Substitutions in an antibody Fv designed against a Planococcaceae N-acetyltransferase

The target was an N-acetyltransferase from Planococcaceae, with this sequence: MDLIHKPVITGQNLTLRPFKEDDLQAIKISLQDQEVIRLTGSSGEFDEEKVNQWYLTRNSQADRIDLAIVDHETQSVVGEVVVNELDFSSNSMNFRILIGQKGRNKGLGTEALSLITKYLFEEIKLDKITLSVFLFNPRALHLYKKAGFTEEYIERTELNHGEFADEVFMSLSIEQWKQSH

The starting Fv, numbered sequentially along its heavy (H:) and light (L:) chains, was: VH: DVQLQESGPSLVKPSQTLSLTCSVTGDSFAYRSWSWIRKFPGNRLEYMGYVNDVGEAYYNPSLKSRISITRDTSKNQYYLDLNSVTTEDTATYYCANYLLDYWGQGTLVTVSA VL: DIVLTQSPATLSVTPGNSVSLSCRASQSIESDLHWYQQKSHESPRLLIKYARRSASGIPSRFRGRGRGTRFRLSINSVETEDFGMYFCQQRLMLPRTFGGGTKLEIK

Here is the predicted structure of the unmutated complex.
Amino acid sequence: MDLIHKPVITGQNLTLRPFKEDDLQAIKISLQDQEVIRLTGSSGEFDEEKVNQWYLTRNSQADRIDLAIVDHETQSVVGEVVVNELDFSSNSMNFRILIGQKGRNKGLGTEALSLITKYLFEEIKLDKITLSVFLFNPRALHLYKKAGFTEEYIERTELNHGEFADEVFMSLSIEQWKQSH
Amino acid sequence: DVQLQESGPSLVKPSQTLSLTCSVTGDSFAYRSWSWIRKFPGNRLEYMGYVNDVGEAYYNPSLKSRISITRDTSKNQYYLDLNSVTTEDTATYYCANYLLDYWGQGTLVTVSA
Amino acid sequence: DIVLTQSPATLSVTPGNSVSLSCRASQSIESDLHWYQQKSHESPRLLIKYARRSASGIPSRFRGRGRGTRFRLSINSVETEDFGMYFCQQRLMLPRTFGGGTKLEIK
């Protein structure tokens, strides 16, 4: 399947599209958002040049899909969807959704999840989608369970300098997805 | 089961173009991206680039002005051309799939006057 | 470019003992770290993908762990067939890069 050609997926309240250079300022603001840092377990450490290089090279990789979440109301980038960890043997990929402060509490996460899962199952034809979420993020955990994801296992993951948290690994098969669609 | 096999000259003179062919069997060549990697004396590996399913290529910036990767889907082959070689281009050249889970056997190319 | 630093450069071990090889990235690569074995006159062989997942047909004595910038490959009860070079590799950012390798040799 063709992962080189990155999609534009238009929903009712948002559009998922490839990143472009003009997005970098909004992305940098999101990466420094303290709630995002807490919920993702990131260090919060920021190197502007390395961040720029990372985003500018995302669209050239055939084993992942990285999309900006553009809020229709504001026409602003408010988050991202990342689809990674392509695995030919299980025909699966992992994904994550990150929504910064400007995009929270608008239902955009639910809509983005619905759009990307439909695309991955119907267009890319994956057999399984995986993700992980920290137990201390009950809102995201609830969102994924409601979407049909089931827990596979829990692993204790080191966050920063000796801090640990329980990370829940979940999956959704194409068969499970078809039962609700 | 994917099989990849490199072919081409084992000796190239400085300033010439190094040209290699990779033949692919056992998988759908047409819908995949394909890579070239080289290993220098001293065990240093360098990712050179890839060509995608529609013939678009990515090149390592260290090689950008000298490298070309192309494909011929009708022959299930893809190619490496490296221009203006020097003795520093002496290496074992490997073809591989995009995820680097299948590799060819490698072919040693020596650049020598 | 993301620099992957492997240590030690050479590791001598008696068969039956266990070892751990290190790979450090110059910036976070999440879990996009892959391990290869290369024996003399052979092509690289994928052992571990995405930091912790075994490739097809790889013995369970090979285990990967790590996230972010620090990764390890463990080999429980090293067998004589395990001696050779080990490389880490990242695919998160272009250009893809390899570590300098660790040579595993008989003590």

All structures and effects described here are predictions from a structural model, and none was checked by experiment.

Step 1, L:E30Q in CDR-L1, was predicted to bind far worse than the starting template. L:Glu30 had formed a salt bridge with the target's Arg96, and with glutamine the model could no longer place the Fv reliably. The two side chains are nearly the same shape, so the negative charge was probably what mattered.

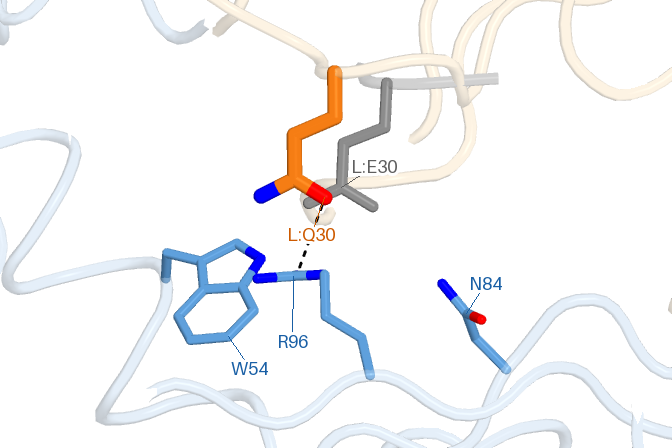
L:E30Q with the target's Trp54, Asn84 and Arg96, showing the old side chain in gray, the new one in orange and target residues in blue. The close-ups each come from a single predicted structure, whose polar contacts are dashed; the description keeps to bonds found in a majority of the models.

In step 2, H:D53E in CDR-H2 made no real difference to predicted binding. The aspartate had only grazed the target's Ile4, whereas the longer glutamate packed against it but brought its charge close to the target's Asp2. Elsewhere, L:Arg67 gained a contact with the target's Thr157 and L:Leu94 lost one with Gln61. Gains and losses may have cancelled, and the template was unchanged.

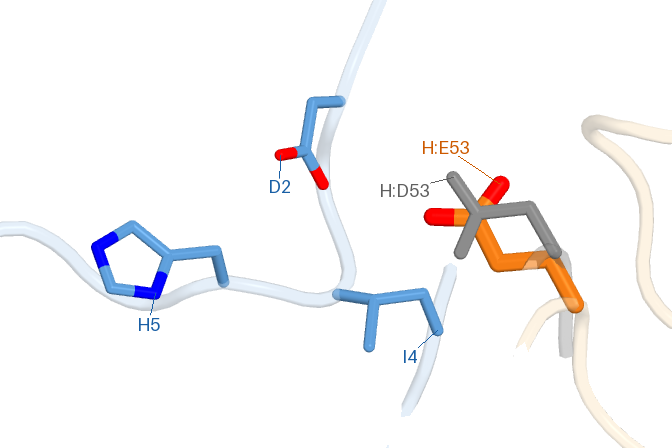
H:D53E with the target's Asp2, Ile4 and His5.

Step 3 was H:D101Y in CDR-H3, and its predicted effect was negative. The tyrosine packed on the target's Phe88, which the aspartate had hardly reached, and L:Arg91 gained a salt bridge with the target's Asp63. However, H:Leu99 came away from the target's Leu86. The bulky ring may have disturbed this hydrophobic packing, and it was not kept.

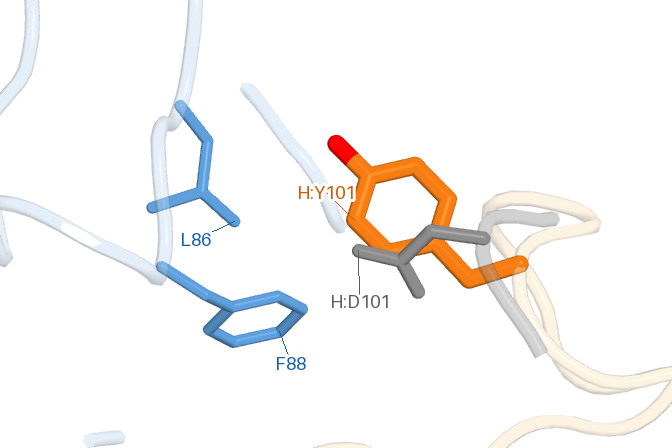
H:D101Y with the target's Leu86 and Phe88.

L:Y50T in CDR-L2, step 4, was far inferior to the template by the score. L:Tyr50 had lain against the target's Glu85 and Leu86 and hydrogen-bonded to the Leu86 backbone. The variant had no dependable binding arrangement, possibly because threonine is too short to cover that surface.

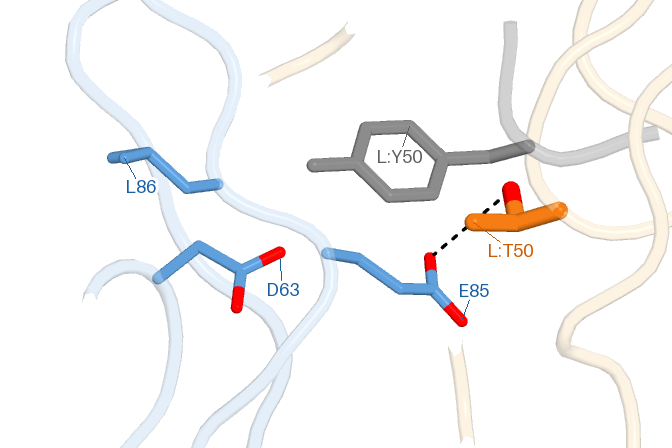
L:Y50T with the target's Asp63, Glu85 and Leu86.

Step 5, L:Y50H, was predicted to bind much worse. Histidine kept a ring at this position, but a smaller and more polar one, which may have been a poor replacement against the target's Glu85 and Leu86. The model did not settle on a complex, so no new contacts could be assigned.

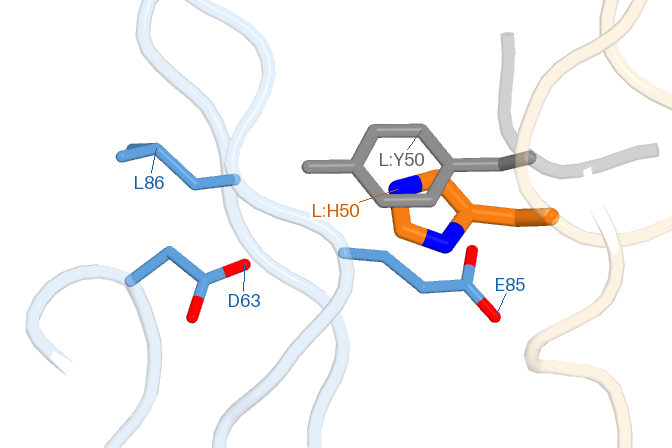
L:Y50H with the target's Asp63, Glu85 and Leu86.

For L:Y50F, step 6, the predicted effect was strongly negative. Phenylalanine lacks only the hydroxyl, and with it the means to hydrogen-bond to the target's Leu86 backbone, yet the placement of the Fv again became uncertain. This suggested that the starting interface had little margin for losses here. The template kept its tyrosine.

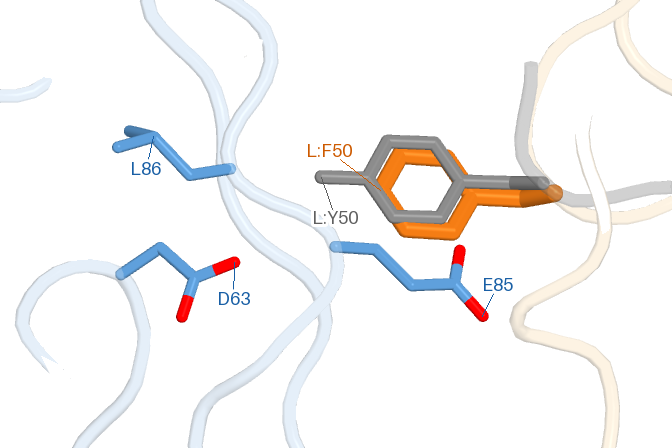
L:Y50F with the target's Asp63, Glu85 and Leu86.

Step 7 combined H:N52S in CDR-H2 with L:S31R in CDR-L1, and the pair was predicted to bind far better. H:Asn52 had packed on the target's Ile4, while the serine made no lasting contact. L:Ser31 had just brushed the target's Glu85, while the long, positive arginine formed salt bridges with both Glu85 and Glu167. L:Arg52 also gained a hydrogen bond to the target's Tyr153, and L:Arg67 packed on Thr157. The salt bridges were a plausible explanation, but neither substitution was tested alone. Both entered the template.

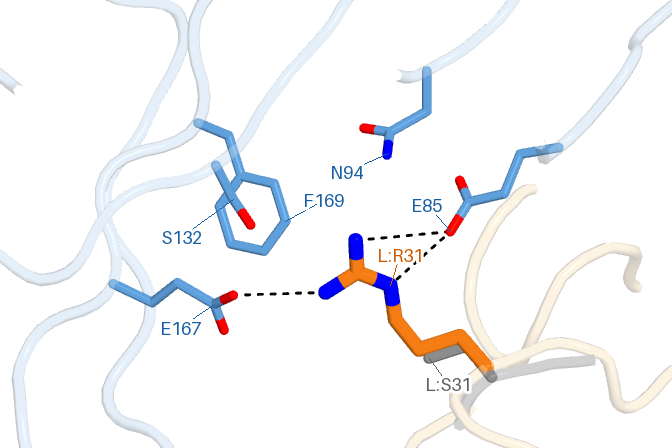
L:S31R with the target's Glu85, Asn94, Ser132, Glu167 and Phe169.

In step 8, L:D32L in CDR-L1 was superior by the score. The aspartate had no stable partner on the target, and the leucine lightly touched its Arg64, Asn84 and Glu85. Further off, H:Val54 packed on the target's His5, L:Met93 packed on Gln53, and L:Arg91 formed a salt bridge with Asp63. Removing an unpaired negative charge near Glu85 may have let the surfaces settle together. The leucine was carried forward.

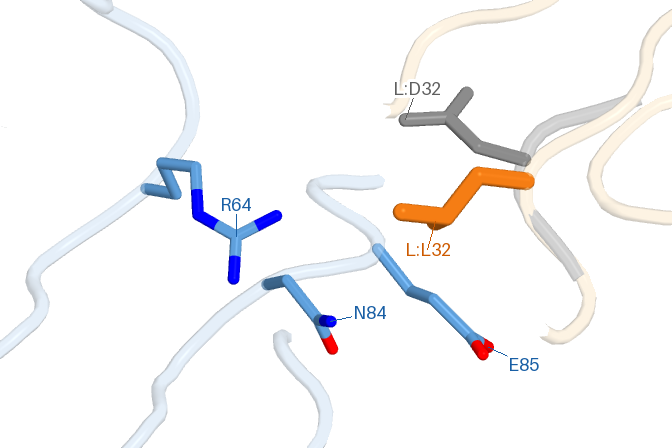
L:D32L with the target's Arg64, Asn84 and Glu85.

Step 9, L:R31H, was predicted to bind far worse than the updated template. L:Arg31 had paired with the target's Glu85 and Glu167 and hydrogen-bonded to Ser132, whereas the histidine variant could not be positioned with confidence. Histidine is shorter and mostly uncharged at neutral pH, so the result pointed to a need for both reach and positive charge.

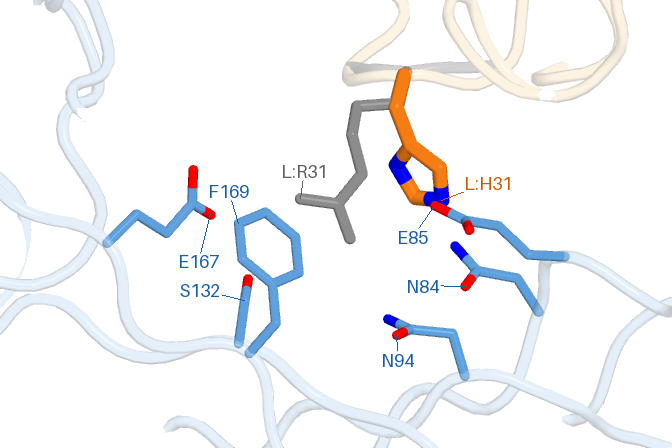
L:R31H laid onto the template's pose, with the target's Asn84, Glu85, Asn94, Ser132, Glu167 and Phe169.

H:S52L, step 10, had a large negative predicted effect. The serine had made only marginal contact with the target's Ile4, and leucine left the model without a convincing complex. That small contact did not explain so large a drop, although a branched hydrophobic side chain may have crowded the site or distorted CDR-H2. The serine stayed.

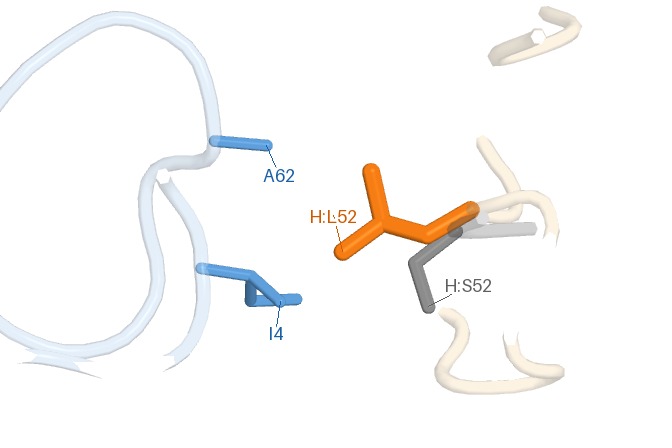
H:S52L laid onto the template's pose, with the target's Ile4 and Ala62.

With L:L92D in CDR-L3, step 11, the Fv was predicted to bind better. The leucine had packed on the target's Trp54, with a backbone hydrogen bond to Gln61. The aspartate kept that bond, added a second from its backbone to Arg58, hydrogen-bonded to Trp54, and formed salt bridges with Arg58 and Arg64. A carboxylate apparently suited this basic patch well enough to outweigh the loss of the salt bridge between L:Arg31 and the target's Glu85. This variant became the template.

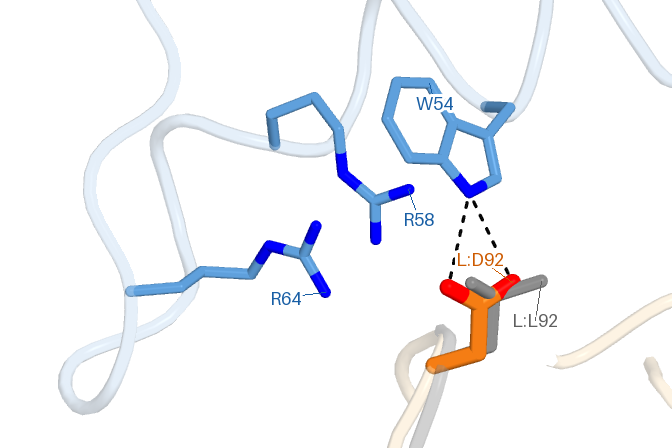
L:L92D with the target's Trp54, Arg58 and Arg64.

Step 12, L:R91K in CDR-L3, was level with the template by the score. Lysine formed a salt bridge with the target's Asp63 just as arginine had, so either positive side chain seemed adequate. The arginine was retained.

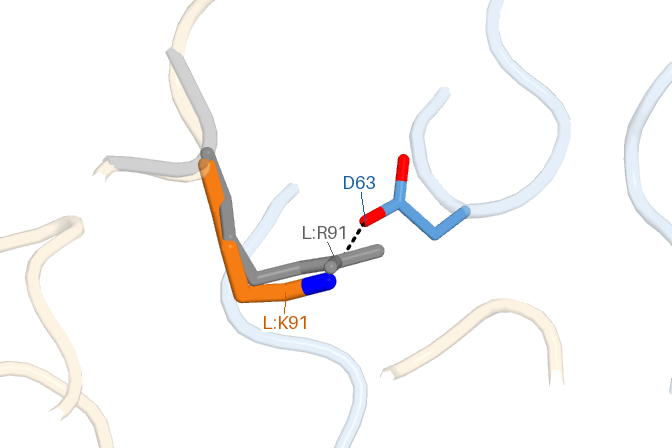
L:R91K with the target's Asp63.

Step 13 repeated L:Y50F on the current template, and the predicted effect was about neutral. The ring still packed on the target's Glu85 and Leu86 but lost the hydrogen bond to Leu86, while L:Arg67 gained one to the backbone of the target's Glu158. The contrast with step 6 suggested that the substitutions adopted since then had made the hydroxyl dispensable. The template was left as it was.

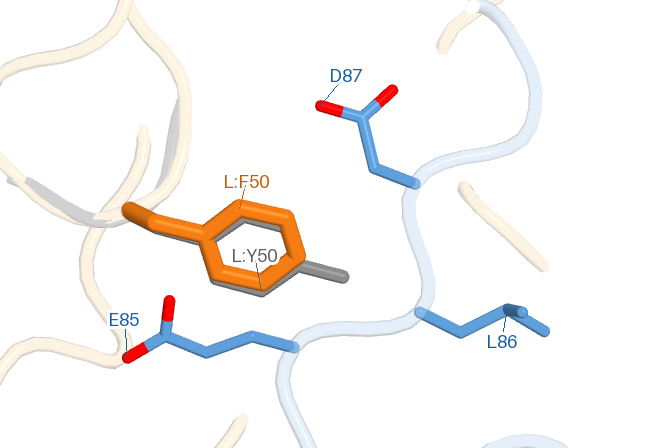
L:Y50F with the target's Glu85, Leu86 and Asp87.

Step 14 paired H:D101E with L:Y50W, and predicted binding hardly moved. The glutamate, like the aspartate, only skimmed the target's Phe88. Tryptophan, a large ring that can also donate a hydrogen bond, preserved tyrosine's packing on the target's Glu85 and Leu86 and the bond to the Leu86 backbone. L:Arg52 lost its packing on the target's Tyr153 and its salt bridge with Glu155. The separate effects were unknown, and neither substitution was adopted.

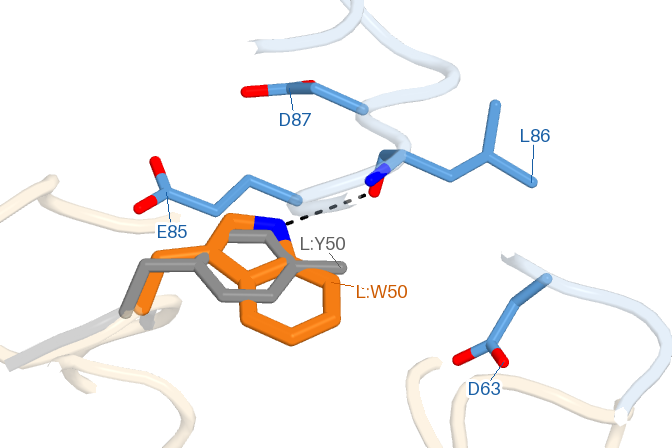
L:Y50W with the target's Asp63, Glu85, Leu86 and Asp87.

In step 15, H:D53S was predicted to bind about as well as the template. The aspartate had hydrogen-bonded through its backbone to the target's Asp2, with the two negative charges close together. Serine kept that bond and replaced the repulsion with another hydrogen bond. H:Tyr31 gained a backbone bond to Asp2, and H:Ser52 and H:Val54 packed on the target's Ile4, though H:Val54 left His5. These seemingly favorable contacts did not account for the flat result, and the serine was not taken up.

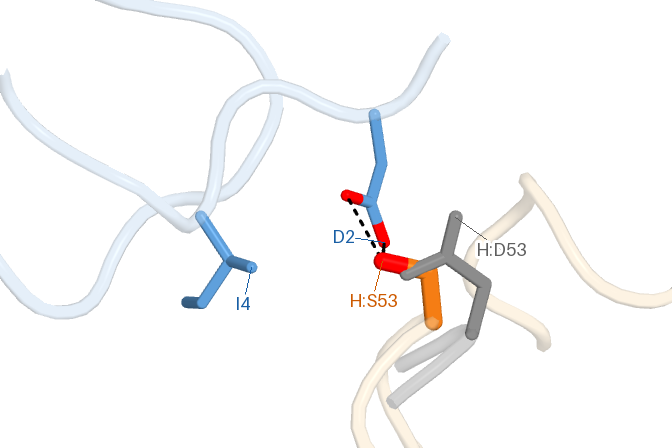
H:D53S with the target's Asp2 and Ile4.

The best design overall was the template from step 11, carrying H:N52S, L:S31R, L:D32L and L:L92D. It had a confidently modelled interface and was predicted to bind far better than the start. Its sequence was: VH: DVQLQESGPSLVKPSQTLSLTCSVTGDSFAYRSWSWIRKFPGNRLEYMGYVSDVGEAYYNPSLKSRISITRDTSKNQYYLDLNSVTTEDTATYYCANYLLDYWGQGTLVTVSA VL: DIVLTQSPATLSVTPGNSVSLSCRASQSIERLLHWYQQKSHESPRLLIKYARRSASGIPSRFRGRGRGTRFRLSINSVETEDFGMYFCQQRDMLPRTFGGGTKLEIK

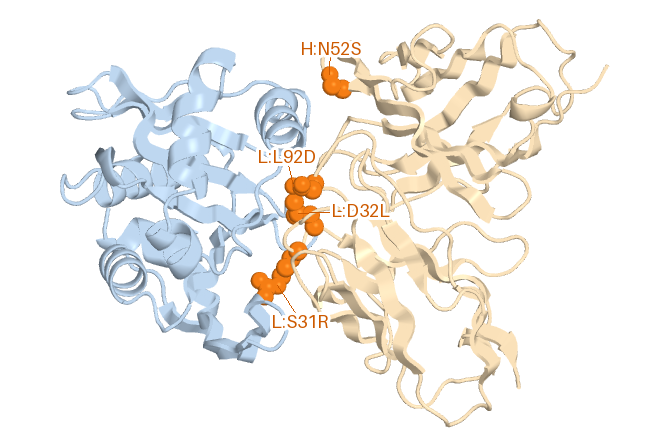
The final complex, with the target in pale blue, the Fv in pale orange and side chains that differ from the start as orange spheres.

Overall, the predictions favored light-chain charges matched to those of the target. They called for an acid at L:30 facing the target's Arg96, aspartate at L:92 facing Arg58 and Arg64, and arginine at L:31 reaching Glu167. Either arginine or lysine served at L:91 opposite Asp63. Leucine was preferred to an unpaired acid at L:32. At L:50, a large aromatic ring suited the target's Glu85 and Leu86, and tyrosine was the safest choice because phenylalanine and tryptophan were seen to be tolerated only in the improved template.

On the heavy chain, the predictions favored a small residue at H:52 and were indifferent to the changes tried at H:53. H:Tyr98 and H:Leu99 packed on the target's Ala62, Asp63, Leu86 and Phe88 between them, but were never varied. The changes the model disfavored were removing the charge at L:30 or L:31, shrinking the side chain at L:50, and placing leucine at H:52 or tyrosine at H:101.